# Interface mutations in a nanobody directed at an EfeO-type cupredoxin-like domain

The target is an EfeO-type cupredoxin-like domain-containing protein from the Terrabacteria group, possibly represented here by a single domain. The binder is a 126-residue nanobody.

Target sequence: MEETAENVAFTQTSLTAPAGQGFAIQFANKDSGTQHNIEIKKPDGSDAFKGEIFAGPGERTYSVPPLAAGTYPFVCTVHPTSMMGTLTVK

Starting nanobody: DVQLVESGGGLVQAGGSLRVSCAASGRTLSTATVGWFRQAPGKEREFVAAIFWFFGNTYYADSVKGRFTISRDSAKNTVYLQMNSLKPEDTAVYYCAAGEHLDRRRVYSEDFYDYWGQGTQVTVSS

Structure prediction before any mutation:
Amino acid sequence: MEETAENVAFTQTSLTAPAGQGFAIQFANKDSGTQHNIEIKKPDGSDAFKGEIFAGPGERTYSVPPLAAGTYPFVCTVHPTSMMGTLTVK
Amino acid sequence: DVQLVESGGGLVQAGGSLRVSCAASGRTLSTATVGWFRQAPGKEREFVAAIFWFFGNTYYADSVKGRFTISRDSAKNTVYLQMNSLKPEDTAVYYCAAGEHLDRRRVYSEDFYDYWGQGTQVTVSS
């Protein structure tokens, strides 16, 4: 699946993944000089996955381990007040 | 799905305070955006406030900033709107709304929200 950070925002705020299978996120950071990542939270507040933080422009492939079915908030660790979304695992 | 029931509306004098509540059932709001909208007679429904339940971020219409506070209580699966320094212009039916997405740019739009309550009347007398 793909995700992009641009203008300190995720271009897709809703992502979907299959339950019980590892998956890859192709993450593009288009913000030159600005650090971004993807951090996936469990509903209880703990981390399910935390991607490498890196400054744009650039790309990273995040290998997310299998997740149980559910709804997972995700955020940019560097910009937690402006960059967030929801991952639906089913 | 989620069902939303507003309560706490009523008649209050200008300058007074009132708290309206939005109780959710069917499932928890832990990954939801919850918003308050209002509709005065003869006007279109307008955004008032929103909260991202999980992250706690809050958003307000300019007309209510500094006077209204949105908050949540996870134990009661309930969102509150504390309305202070009320004005006659705040008179409206207040609607609670919920959506399953987190996007700060879209919290102001009605189409961002999938579930709506029946509304609660707030009347501010001068």

The site spans target strand residues, including T71, P73, V75 and M84 through T86, and loop residues such as T13, P43 and S82. Numbering is sequential along each chain and follows no antibody scheme. All structures and binding effects here are computed, not measured.

## S to K at position 30

One would expect this candidate to bind more tightly than the starting design. In CDR1, S30 has no stable target contact, whereas K30 rests against target P43, plausibly because its longer hydrocarbon stem reaches the proline ring. Binder N57 loses its hydrogen bond to the target T81 backbone, but the candidate becomes the current lead.

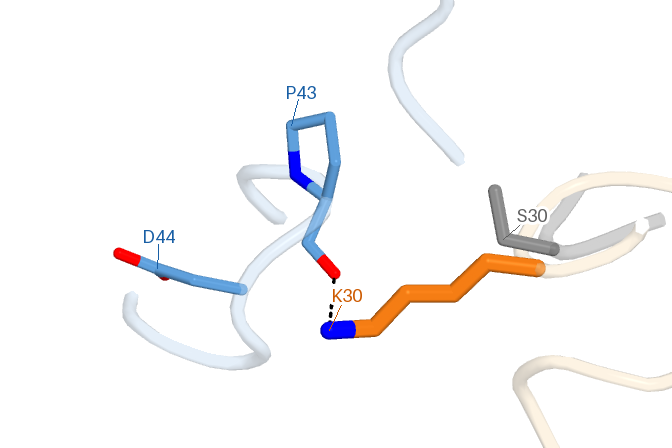
S to K at position 30, with the old side chain gray, the new one orange, and target P43 and D44 blue. In every panel, a dashed line is a polar contact in that particular model; the discussion ignores those that don't recur across predictions.

## L to R at position 102 and R to Y at position 104

The predicted interface is far worse than that of the current lead. In the lead's CDR3, L102 lies against target G85 and forms a backbone hydrogen bond to target T86, while R104 contacts target S82. The candidate cannot be placed reliably, so contacts cannot explain the decline. Neither mutation is kept.

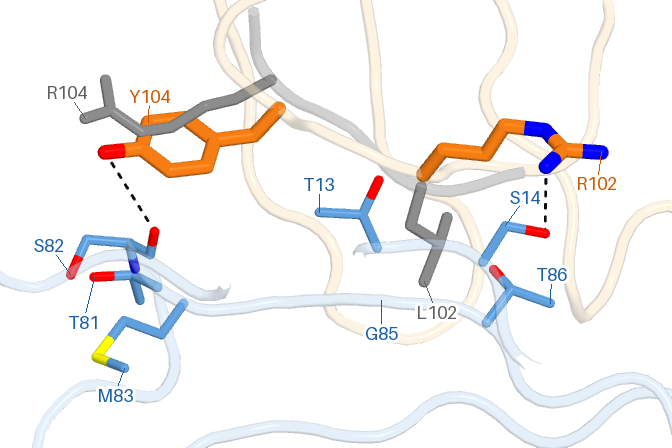
L to R at position 102 and R to Y at position 104, with target T13, S82, G85 and T86.

## T to V at position 31 and L to Y at position 102

For this candidate, modelled binding strength shrinks sharply. The lead's T31, in CDR1, touches target P43, T71 and P73. Valine removes its hydroxyl, while tyrosine adds bulk at position 102, beside target G85. No dependable binding mode emerges, and either mutation could be responsible. Both are dropped.

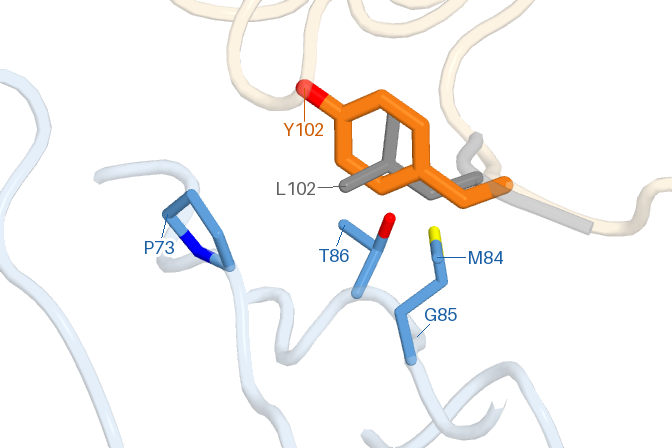
L to Y at position 102, with target P73, M84, G85 and T86.

## T to S at position 28 and H to L at position 101

Tighter binding than the current lead's is expected here. In CDR3, H101 hydrogen-bonds to target S14, whereas L101 makes packing contacts with target S14 and T86. Binder N57 also regains its bond to the target T81 backbone. Position 28 in CDR1 has no lasting contact either way, and the two effects are not separated. Both mutations carry forward.

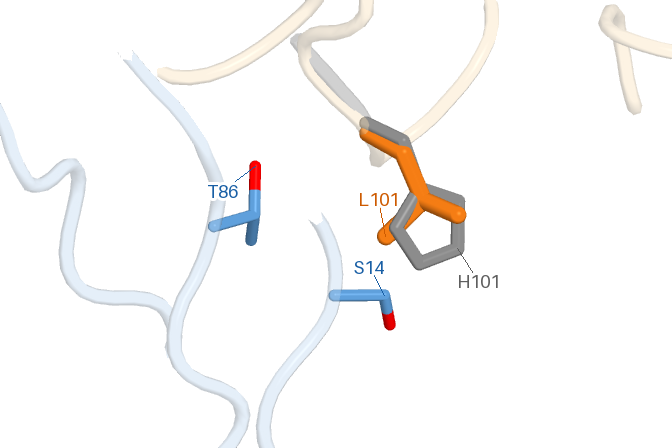
H to L at position 101, with target S14 and T86.

## L to I at position 102

The computed interface is likely better than the current lead's. Isoleucine preserves the contact with target G85 and the backbone bond to target T86, and also reaches target P73. Branching nearer the backbone appears to suit this nonpolar patch without adding volume. The mutation is kept, although binder K30 loosens from target P43.

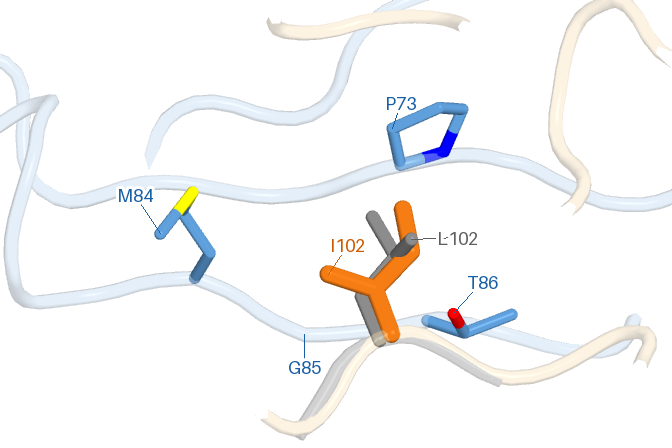
L to I at position 102, with target P73, M84, G85 and T86.

## L to H at position 101 and R to F at position 105

Predicted binding strength declines. Histidine restores the hydrogen bond to target S14 at the expense of leucine's packing, while binder I102 gains contact with target M84. In CDR3, R105 only grazes target A9, and F105 finds no steady partner. The result fits a preference for leucine at 101, though position 105 may contribute. The current lead stands.

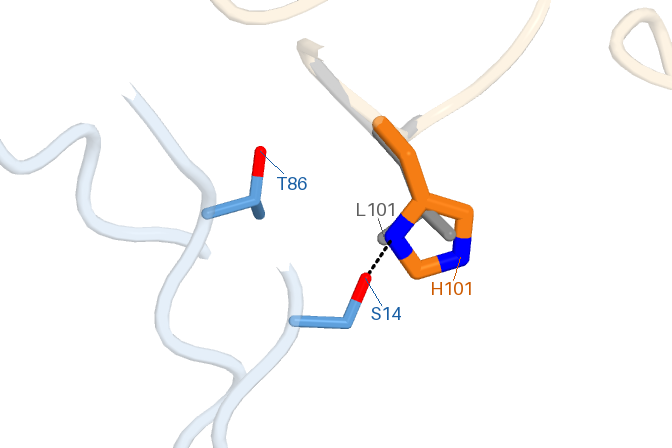
L to H at position 101, with target S14 and T86.

## L to I at position 29 and I to F at position 102

One would expect this candidate to bind much more weakly than the current lead. Position 29 in CDR1 lacks stable target contacts in both forms. F102 keeps the backbone bond but exchanges target P73 and G85 for M84, and neighboring CDR3 contacts with target T13 and S14 rearrange. The ring may be too bulky, although an indirect effect of I29 remains possible. Both are discarded.

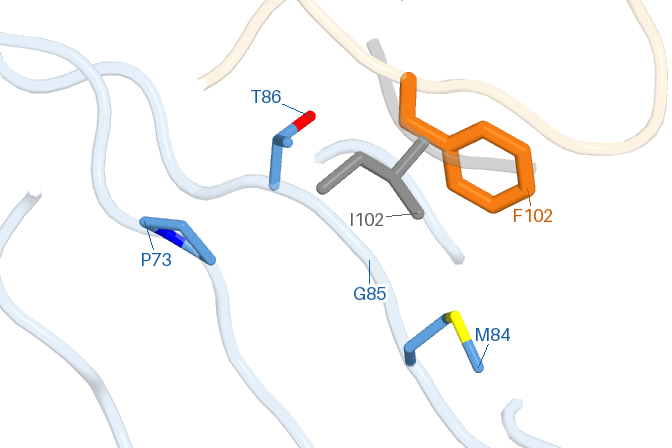
I to F at position 102, with target P73, M84, G85 and T86.

## Y to V at position 59 and I to T at position 102

The modelled interface is far poorer than the current lead's. Y59, in CDR2, only brushes target M84 in the lead. Threonine branches like isoleucine but is smaller and polar, which may suit target P73 and G85 poorly. This remains conjecture, since the mutations are paired and the candidate's placement is uncertain. Neither is retained.

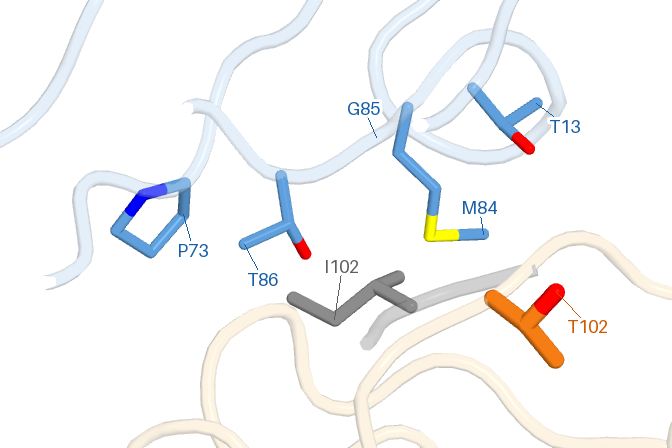
I to T at position 102, with target P73, M84, G85 and T86.

## R to A at position 104

Computed binding strength shrinks. R104 leans on target S82, whereas alanine holds no stable contact, presumably because it is too short to reach that loop. Arginine stays.

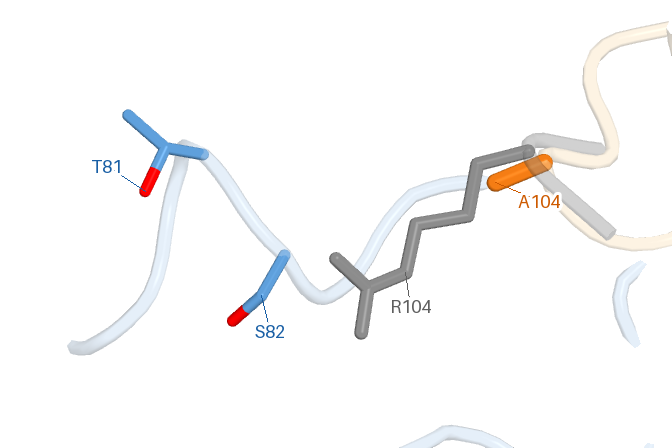
R to A at position 104, with target T81 and S82.

## F to W at position 55

This candidate is expected to bind more weakly than the current lead. In CDR2, F55 covers the hydrophobic target residues P73, V75 and M84. Tryptophan keeps these and adds target K41, so the contacts alone do not explain the decline. Phenylalanine is retained.

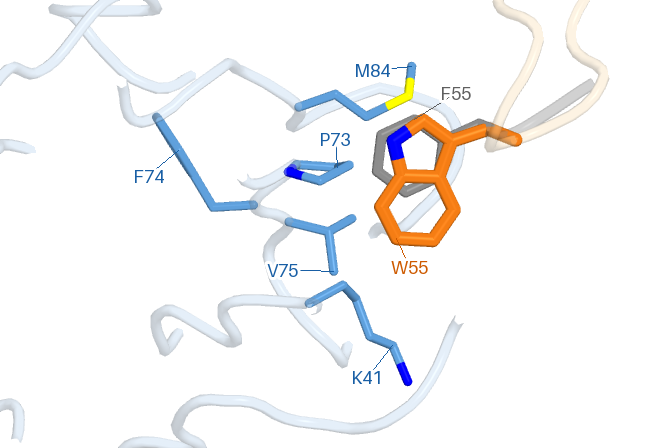
F to W at position 55, with target K41, P73, V75 and M84.

## K to F at position 30 and F to W at position 55

The predicted interface is much worse than the current lead's. Where K30 skims target P43, F30 engages target K42, P43 and P73. The nanobody shifts: W55 trades target V75 for G85, and binder F54 loses target P43 and G45. New contacts, including a hydrogen bond from binder T31 to target T71, apparently do not compensate. The decline exceeds that for W55 alone, suggesting that F30 adds a penalty in this combination. Both are dropped.

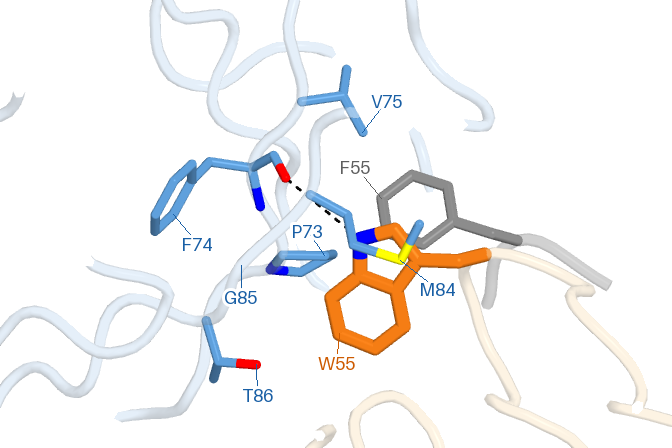
F to W at position 55, with target P73, V75, M84 and G85.

## R to Y at position 104

Modelled binding strength falls steeply. Tyrosine contacts target T13 in place of S82, and binder L101 loses target S14, although binder I102 gains target M84. As with alanine, losing the S82 contact may be costly, and the rigid ring may further disturb CDR3. The current lead is unchanged.

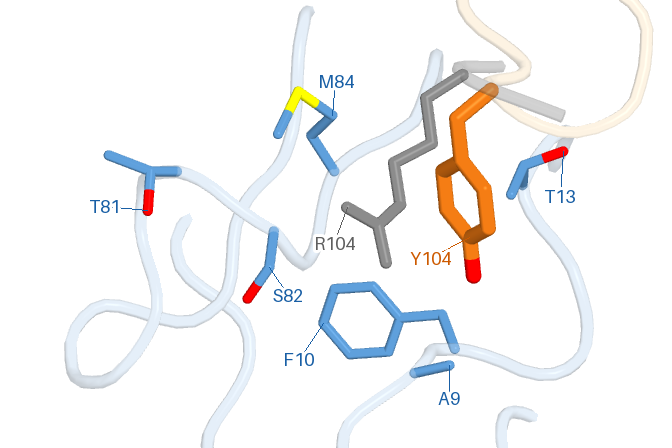
R to Y at position 104, with target T13, S82 and M84.

## T to G at position 31 and F to L at position 54

One would expect far weaker binding than with the current lead. In the lead, T31 and the CDR2 residue F54 both touch target P43 and P73, and F54 also reaches target K41 and G45. Trimming both residues could leave this surface poorly covered, but no reliable arrangement is available to confirm this. Neither mutation is kept.

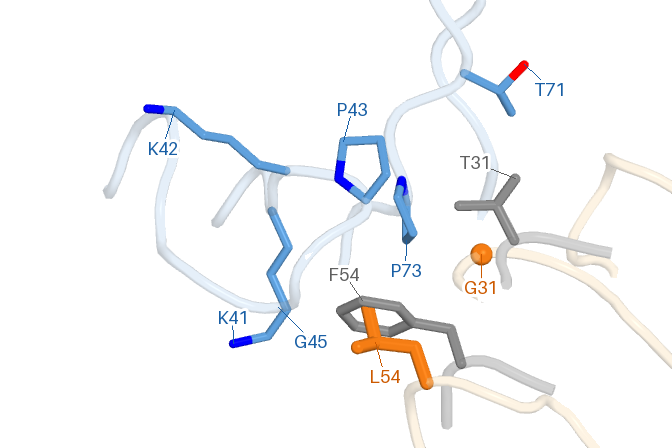
T to G at position 31 and F to L at position 54, with target K41, P43, G45, T71 and P73.

## F to L at position 52 and W to F at position 53

The computed interface likely improves on the current lead's. In CDR2, position 52 touches target M84 before and after, while position 53 has no persistent target contact. Binder T31 now hydrogen-bonds to target T71 instead of packing against it, binder I102 gains target M84, and binder L101 loses target S14. The smaller side chains may let the loops settle more favorably, though neither can be credited alone. Both carry forward.

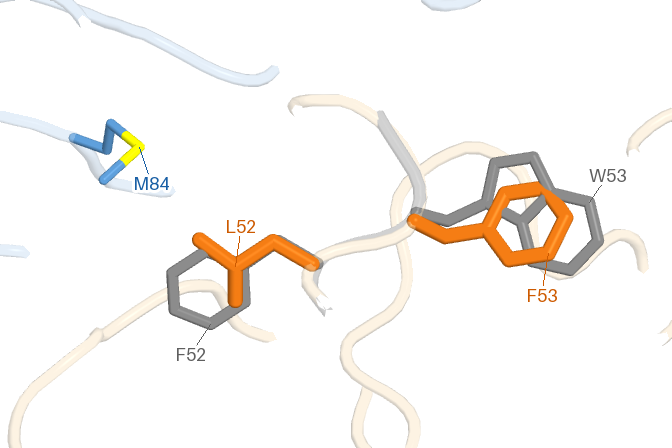
F to L at position 52 and W to F at position 53, with target M84.

## T to Y at position 31

Predicted binding strength drops greatly. T31 sits against target P43 and P73 while hydrogen-bonding to target T71. With tyrosine, no trustworthy placement is found, perhaps because the large ring cannot fit where threonine does. Threonine stays.

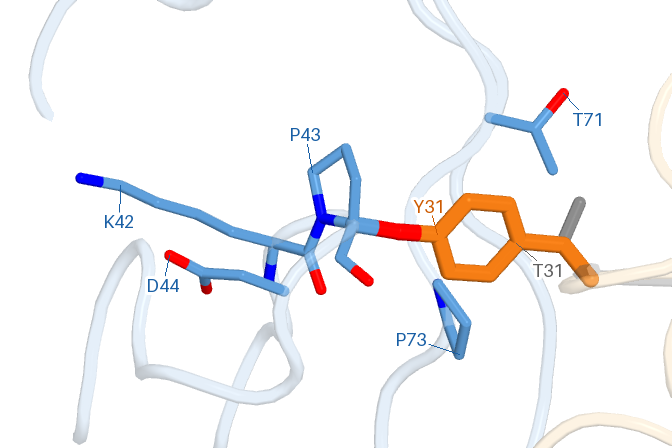
T to Y at position 31, with target P43, T71 and P73.

## L to Y at position 52

This candidate is expected to bind far more weakly than the current lead. Tyrosine still touches target M84, but binder I102 loses target P73. Hydrogen bonds from binder T31 to target T71 and from binder R104 to the target S82 backbone also disappear. The larger, hydroxyl-bearing side chain may displace the adjacent loops. Leucine is retained.

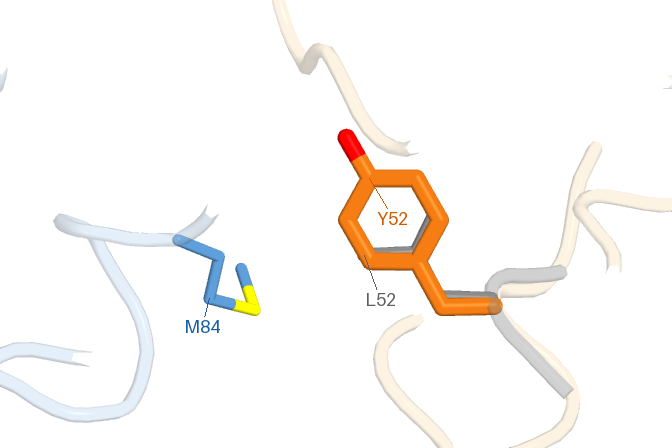
L to Y at position 52, with target M84.

## Combined mutations and site preferences

The best design combines S to K at position 30, T to S at 28, H to L at 101, L to I at 102, F to L at 52 and W to F at 53. It is predicted to bind far better than the starting nanobody, with a confidently modelled interface.

Final nanobody: DVQLVESGGGLVQAGGSLRVSCAASGRSLKTATVGWFRQAPGKEREFVAAILFFFGNTYYADSVKGRFTISRDSAKNTVYLQMNSLKPEDTAVYYCAAGELIDRRRVYSEDFYDYWGQGTQVTVSS

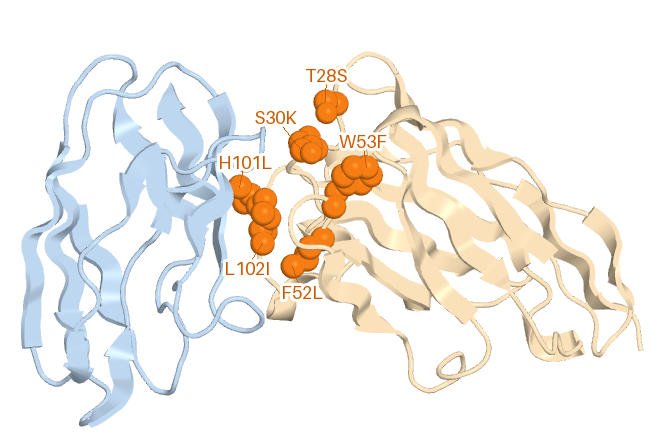
The final complex, with the target pale blue, the binder pale orange, and side chains that differ from the start as orange spheres.

The predictions favor closely fitted hydrophobic side chains around target P73 and M84. Binder I102, preferred over leucine, contacts both and makes a backbone bond to target T86. Binder F55 covers the same patch and target V75, F54 extends toward target P43, and L52 and N57 adjoin target M84. Leucine is favored at binder positions 52 and 101, although each was introduced alongside another mutation.

Around this patch, the predictions favor lysine at 30 against target P43, a small hydrogen-bonding threonine at 31 for target T71, and a long arginine at 104 for target S82. Binder D103 hydrogen-bonds to target T13 but is never varied.

The predictions disfavor tyrosine at 31, 52 or 104, tryptophan at 55 and alanine at 104. Aromatic, charged or polar residues at 102 also look unsuitable, on evidence from paired mutations only. At this site, fit appears to matter more than added bulk.